Nanobody substitutions against 3-dehydroquinate synthase

The target is 3-dehydroquinate synthase, possibly one domain of it: MNREVTLPLIVDDRGTLQVSAADVSKLLRTVGGRWVRLVESGEGGLDEDTVAALTIELAKLADRIDVACIAHSSGTTP

The starting nanobody, numbered sequentially along its chain: DVQLQESGGGLVQAGGSLRLSCAASGSISSFNLVGWWRQAPGKEREFVARILGRRSIKLADSVKGRFTISIDSAENTLALQMNRLKPEDTAVYYCFAFNSNLYWGQGTQVTVSS

Backbone model:
């Protein structure tokens, strides 16, 4: 349960810090996974309904990001 | 990469029963949050049922007493037993499974005629 989650930052040509959309979606899924495993183990006393609802909402948000990434990649082809 | 496949959908008269199944390319037992959502024509997707940690079951109020969710050990599938079906239950039913990634099936059509 001690898996490190990383979110690489990229500096654009204007000096602005950016993050990969795919890395954000992976982070959201990883957070959900950790919560579900904690509830399953009984550690931390987490509320099951809250964890299930939040995990699903985070995964749905991650899915929306992934869909946007696919649509962007498809739209970049002449 | 995990793929989910629903089966058991179809056309049934009101009052009838259907059993939906969901199989994973690996094993459905490897997921610690599994369940079903549905989407009726012209409506948003709605929660139907889920099992958390292989033991904590929640059903939507609209289906309590009529639907049962379970993991079928013999078939290694997630099942949704739907009894006393109503026209309002007409929808595409989607299986989902989660361990670190959330996977969705393609959906199976359930049509309940009056």
């Amino acid at each position: 349960m001690n898996r490190e989650v990383t979110l690489p930052l990229i500096v654009d040509d204007r000096g602005t810090l950016q993050v990969s959309a795919a890395d954000v979606s992976k982070l959201l899924r990883t957070v959900g996974g950790r919560w579900v495993r904690l509830v399953e183990s009984g550690e931390g006393g987490l509320d099951e309904d809250t964890v299930a609802a939040l995990t699903i909402e985070l995964a749905k948000l991650a899915d929306r990001i992934d869909v946007a990434c696919i649509a962007h990649s498809s739209g970049t082809t002449p | 990469d995990v793929q989910l496949q629903e089966s058991g959908g179809g056309l049934v008269q009101a009052g009838g029963s259907l059993r939906l199944s969901c199989a994973a390319s690996g094993s459905i037992s490897s997921f610690n949050l599994v369940g079903w959502w549905r989407q009726a024509p012209g409506k948003e997707r709605e929660f139907v049922a889920r099992i958390l940690g292989r033991r904590s079951i929640k059903l939507a109020d609209s289906v309590k007493g009529r639907f049962t969710i379970s993991i079928d050990s013999a078939e290694n599938t997630l099942a949704l037993q739907m009894n006393r079906l109503k026209p309002e239950d007409t929808a595409v039913y989607y299986c989902f499974a989660f361990n670190s990634n959330l996977y969705w099936g393609q959906g199976t059509q359930v049509t309940v005629s009056s």

All structures and binding outcomes here are computer predictions, and none has been measured.

Trial 1. What does N to Y at position 101 do? In the binder's CDR3, N101 only grazes target R29.

Result: The substitution is predicted to be neutral, and the starting design remains the parent sequence. Y101 rests against R29, but that contact appears to add little.

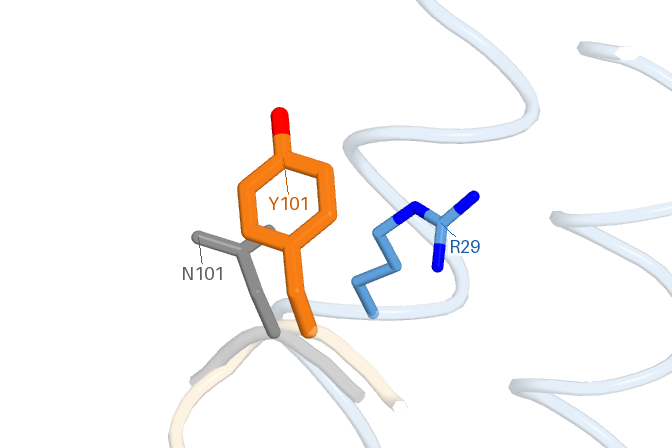
N to Y at position 101 beside target R29, with the old side chain gray, the new one orange and target residues blue. These views use one predicted model apiece and draw its polar contacts as dashes; the text follows the consensus of the predictions, so the two can differ.

Trial 2. Next door in CDR3, S100 hydrogen bonds to target R37. What happens with S to Y at position 100?

Result: Predicted affinity is higher, and this becomes the parent sequence. Y100 gives up the hydrogen bond and lies against target R3, T30 and G33, while binder R55 gains a hydrogen bond to the backbone of target V39. Glycine leaves the helix surface open, so a flat ring probably covers an area that serine cannot.

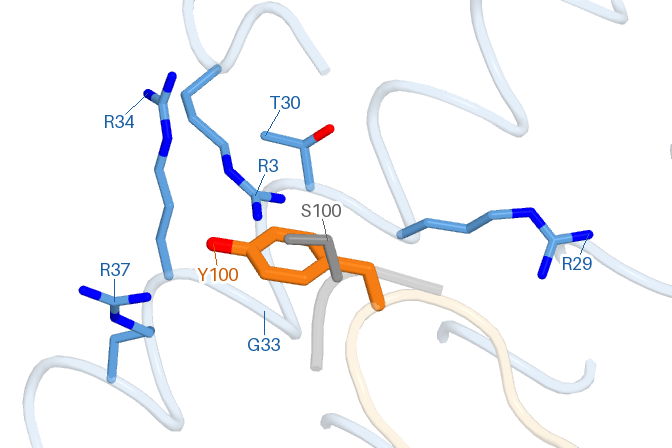
S to Y at position 100, with target R3, T30, G33 and R37.

Trial 3. With Y100 lying on target R3, T30 and G33, how does Y to W at position 100 fare?

Result: Computed binding is about the same, so Y100 stays. W100 keeps those contacts and also reaches target R34 and R37. Either ring seems to cover the part that matters.

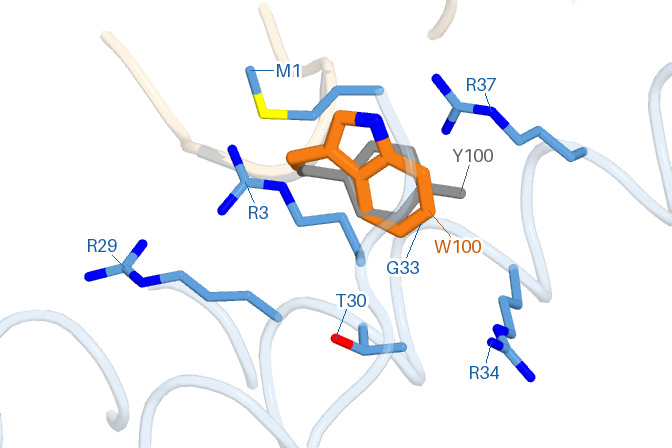
Y to W at position 100, with target R3, T30, G33, R34 and R37.

Trial 4. F98 in CDR3 sits against target G32, G33, V36, T55 and A59. What follows from F to L at position 98?

Result: The variant ranks lower and is dropped. L98 touches target T55 and I56 but no longer reaches the helix carrying G32, G33 and V36. Leucine is still hydrophobic, yet apparently too small to span the two helices as the ring does.

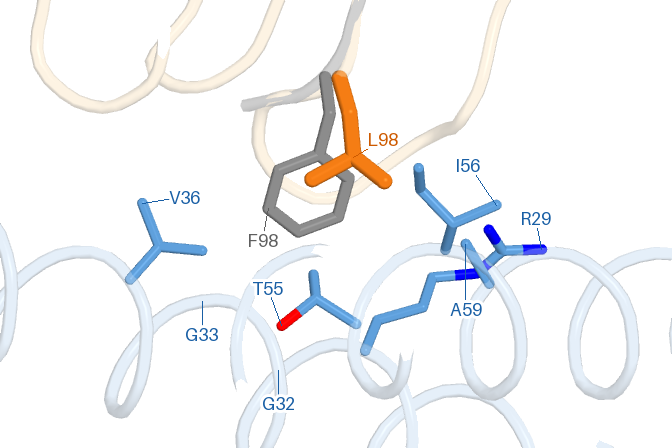
F to L at position 98, with target G32, G33, V36, T55, I56 and A59.

Trial 5. What about L to K at position 52 together with Y to D at position 100? L52 in CDR2 touches target V39 and A52, and Y100 covers target R3, T30 and G33.

Result: The pair comes out far behind in the prediction and is discarded. The model finds no reliable binding arrangement. Both substitutions put a charge where an uncharged side chain was packed, and either could be responsible.

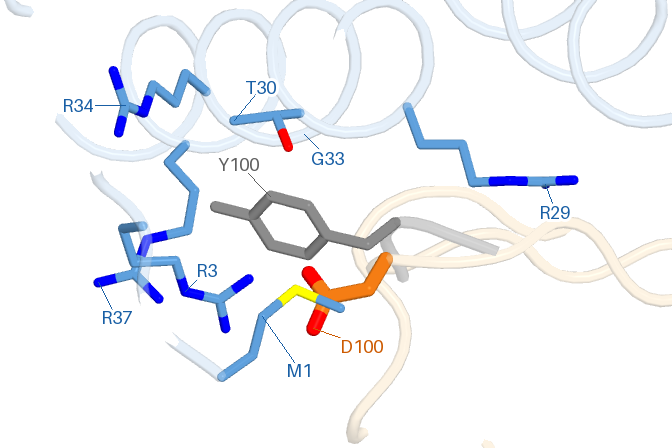
Y to D at position 100, overlaid on the parent's pose, with target R3, T30, G33 and R37.

Trial 6. G53 in CDR2 brushes target E40, and L102 in CDR3 rests on target A59. How do G to D at position 53 and L to M at position 102 do together?

Result: Computed binding goes down sharply, with no trustworthy placement of the binder, and the parent sequence stands. D53 might be repelled by target E40, but its effect cannot be separated from that of M102.

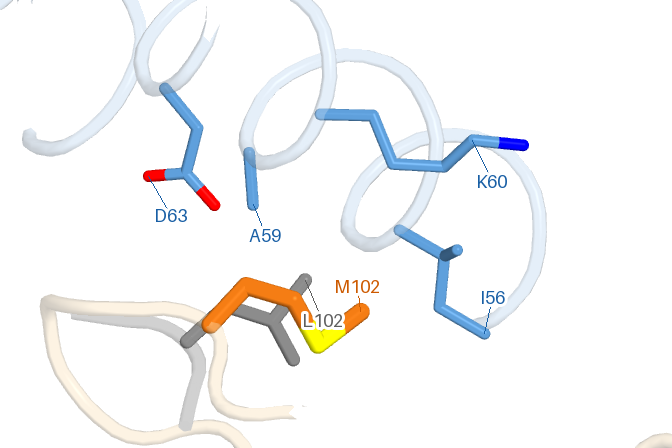
L to M at position 102, with target I56, A59, K60 and D63.

Trial 7. What comes of R to I at position 50 with L to Q at position 102? R50 in CDR2 forms a salt bridge with target D49 and touches target A52, while L102 contacts target A59.

Result: The pair is predicted to be strongly deleterious and is not kept. The model cannot settle on a complex. Isoleucine cannot form the salt bridge and glutamine makes a nonpolar contact polar, so both are plausible causes.

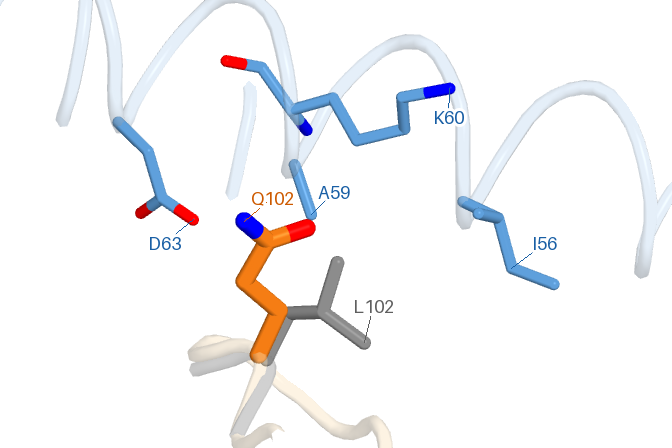
L to Q at position 102, overlaid on the parent's pose, with target I56, A59, K60 and D63.

Trial 8. L33 in CDR1 nestles against target A52, T55 and I56, and Y100 against target R3, T30 and G33. What if L to N at position 33 is combined with Y to L at position 100?

Result: Predicted affinity is lower, and neither is retained. N33 hydrogen bonds to target T55 and the backbone of A52, while L100 only skims target R29, T30 and G33. Binder N32 also loses its hold on target E40. The new hydrogen bonds seem not to repay the packing lost across the two sites.

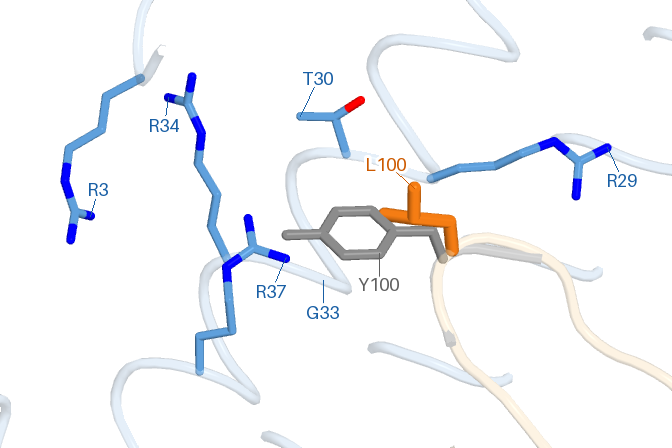
Y to L at position 100, with target R3, R29, T30 and G33.

Trial 9. How does Y to R at position 100 compare, replacing only the ring that lies on target R3, T30 and G33?

Result: It comes out behind in the prediction, so Y100 remains. R100 loses the ring's contacts and sits close to target R37. Lost packing and repulsion between positive charges probably both contribute.

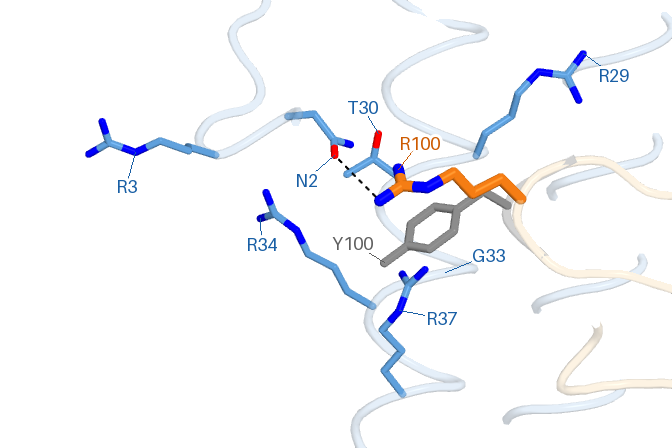
Y to R at position 100, with target R3, T30, G33 and R37.

Trial 10. N32 in CDR1 touches target V36 and E40 and hydrogen bonds to the latter. What does N to S at position 32 do?

Result: The ranking hardly moves, and the parent sequence is unchanged. S32 keeps the hydrogen bond but loses the packing, suggesting that asparagine's extra bulk contributes little.

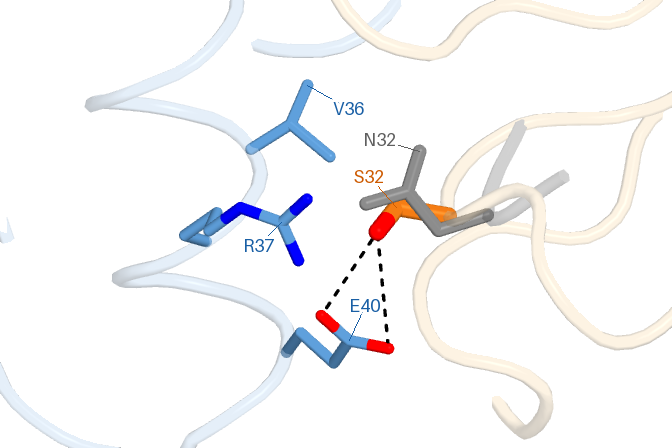
N to S at position 32, with target V36, R37 and E40.

Trial 11. What happens when N to D at position 32 accompanies G to L at position 53? N32 contacts target V36 and E40, while G53 makes only glancing contact with E40.

Result: Computed binding goes up, and both enter the parent sequence. D32 stays on V36 and trades the E40 hydrogen bond for a salt bridge with target R37. L53 lies across target V36, V39 and E40, while binder L52 shifts toward target E48 and binder R55 loses its backbone hydrogen bond. The charge pair and the new nonpolar cover could each help, but neither is tested alone.

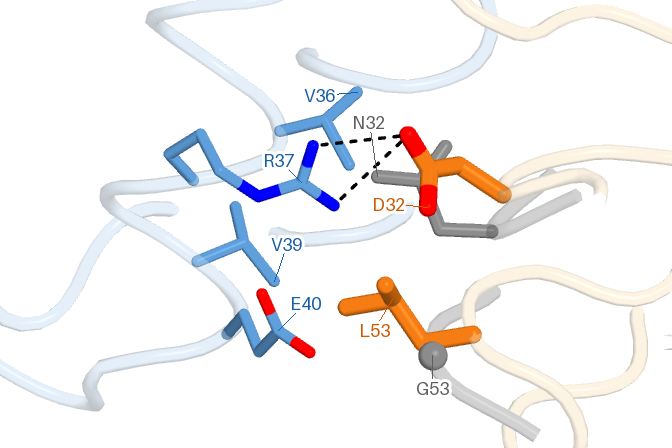
N to D at position 32 and G to L at position 53, with target V36, R37, V39 and E40.

Trial 12. L52 in CDR2 now contacts target V36 and E48. What is the effect of L to V at position 52?

Result: The variant ranks lower, and leucine is kept. V52 touches target A52 instead of V36 and E48. The shorter side chain probably lacks the reach to fill this space.

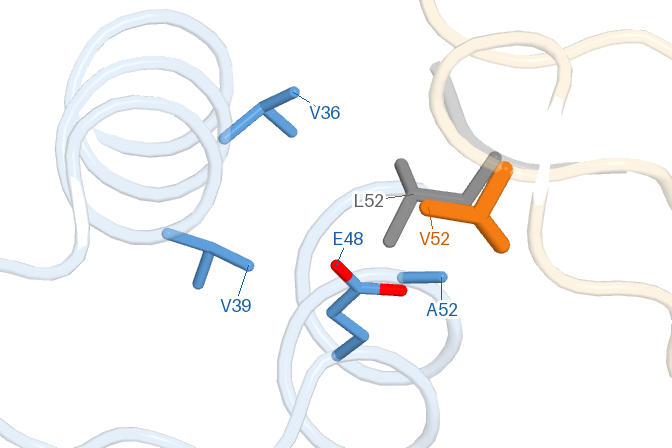
L to V at position 52, with target V36, V39, E48 and A52.

Trial 13. How does L to Y at position 102 fare? L102 in CDR3 currently leans on target A59 and K60.

Result: Predicted affinity is far lower, and the substitution is rejected. Y102 hydrogen bonds to the backbone of target L28 and touches target R29, T55, L58 and A59. It leaves K60, however, and binder F98 loses target A59. The ring may crowd F98, which would explain why a wider set of contacts does not help.

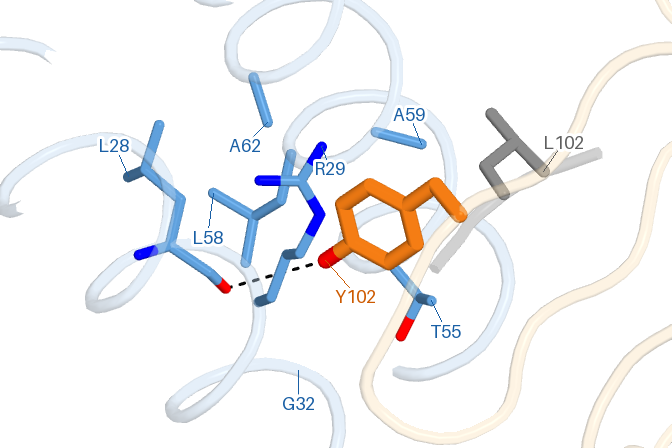
L to Y at position 102, with target L28, R29, T55, L58 and A59.

Trial 14. In the current parent sequence, L33 in CDR1 touches target A52 and I56. What does L to I at position 33 do?

Result: It comes out ahead in the prediction and is carried forward. I33 keeps both contacts and adds target T55. The two residues are the same size, so branching nearer the backbone probably fits this helix face more closely.

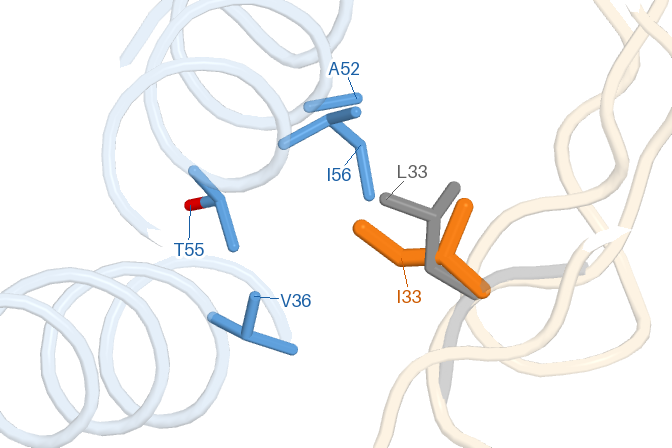
L to I at position 33, with target V36, A52, T55 and I56.

Trial 15. What about S to L at position 29 with N to Y at position 101? S29 in CDR1 has no lasting contact with the target, and N101 just reaches target R29.

Result: The pair is predicted to be neutral and is not adopted. L29 also stays clear of the target. Y101 and Y100 both settle on target R29, but Y100 leaves target T30 and G33, and binder F98 leaves G33. The gains and losses may cancel.

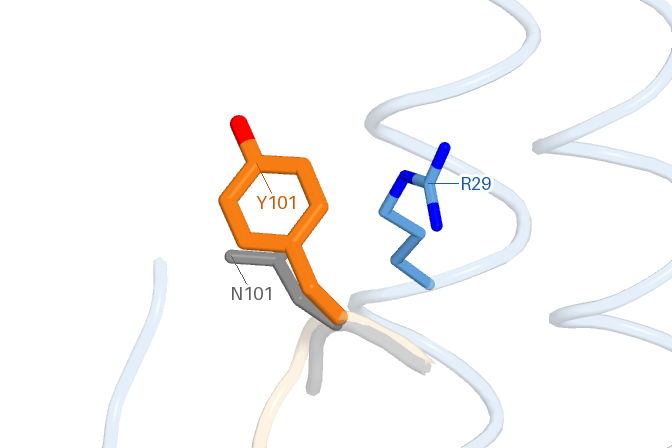
N to Y at position 101, with target R29.

Trial 16. What does N to Y at position 101 do alone in this parent sequence, where N101 still grazes target R29?

Result: Computed binding is again essentially level, and N101 stays. The same exchange of contacts appears, so the tyrosine accounts for the rearrangement, and the leucine at position 29 seems to have made little difference.

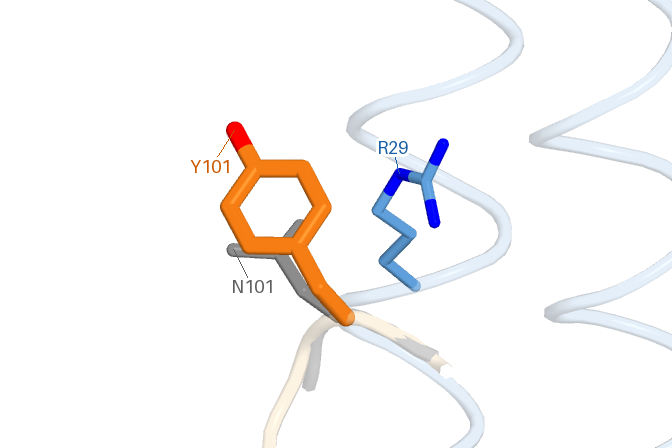
N to Y at position 101 as a single substitution, with target R29.

Trial 17. R50 pairs with target D49 and touches target A52, while Y100 covers target T30 and G33. How do R to Y at position 50 and Y to E at position 100 fare together?

Result: The pair ranks lower and is set aside. Y50 keeps A52 but replaces the salt bridge with a hydrogen bond to D49. E100 makes only faint contact with target R29 and G33, despite the arginines nearby. Losing the charge pair, the ring at 100, or both could explain the drop.

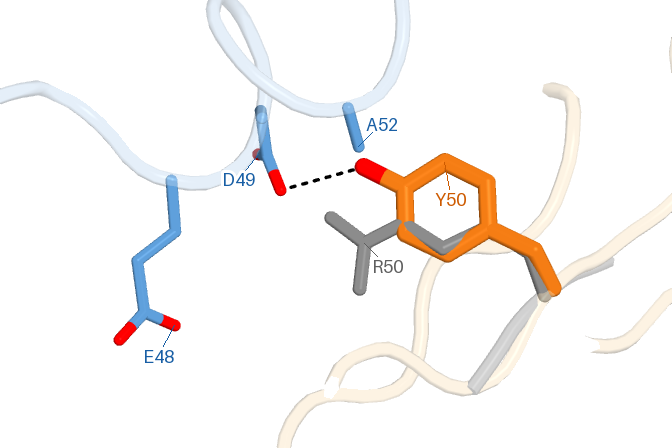
R to Y at position 50, with target E48, D49 and A52.

Trial 18. I33 fits against target A52, T55 and I56. What follows from I to F at position 33?

Result: Computed binding falls steeply, so isoleucine stays. F33 touches the same residues, but binder F98 loses target A59 and binder L102 loses target K60. The contacts alone hardly explain so large a drop, though the bulkier ring may push CDR3 away from the helix.

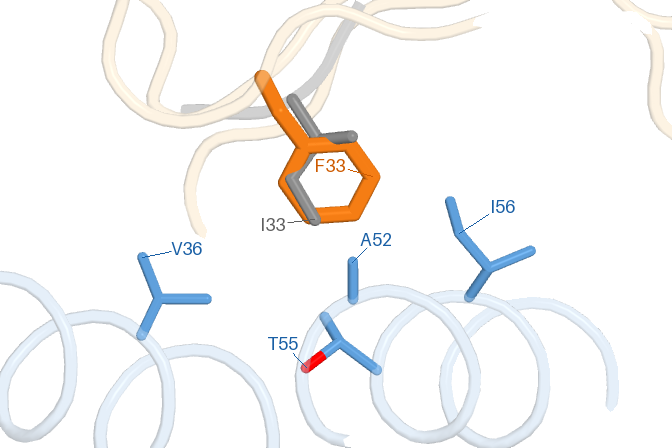
I to F at position 33, with target V36, A52, T55 and I56.

Trial 19. What does F to G at position 98 do? F98 now spans target G33, T55, I56 and A59.

Result: It is predicted to be strongly deleterious and is not kept. G98 makes no persistent contact, and binder Y100 loses target T30. Removing the ring probably leaves a gap and loosens the loop, consistent with the smaller loss seen for leucine.

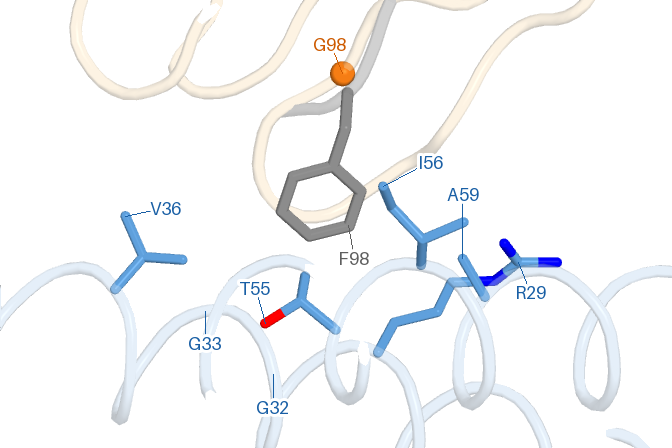
F to G at position 98, with target G33, T55, I56 and A59.

The best design overall comes from trial 14 and carries N to D at position 32, L to I at position 33, G to L at position 53 and S to Y at position 100. It ranks far higher than the start, and its predicted interface is moderately confident.

Its sequence is: DVQLQESGGGLVQAGGSLRLSCAASGSISSFDIVGWWRQAPGKEREFVARILLRRSIKLADSVKGRFTISIDSAENTLALQMNRLKPEDTAVYYCFAFNYNLYWGQGTQVTVSS

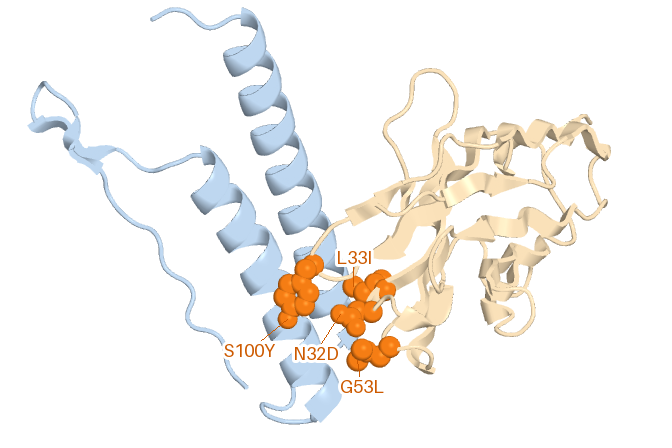
The final complex, with the target pale blue, the binder pale orange and side chains that differ from the start as orange spheres.

The predictions favor a binder that covers the target's helical face with closely fitted, mostly nonpolar side chains. Binder position 98 does best with phenylalanine, bridging target G33 and the T55 to A59 stretch. Position 100 favors an aromatic ring, tyrosine or tryptophan, over target T30 and G33. Position 33 prefers isoleucine against target A52, T55 and I56, and leucine is the best residue tried at positions 52 and 102.

Around this core, the favored design pairs binder D32 with target R37 and lays binder L53 over target V36, V39 and E40, although these two are supported only as a pair. It also retains salt bridges from binder R50 and K58 to target D49 and a hydrogen bond from binder S56 to target E48, none tested in isolation.

The predictions argue against large rings at binder positions 33 and 102, smaller side chains at 52 and 98, and a positive charge at 100 near target R37. Tyrosine at 101 brings no computed gain, a reminder that an added contact need not improve the overall fit.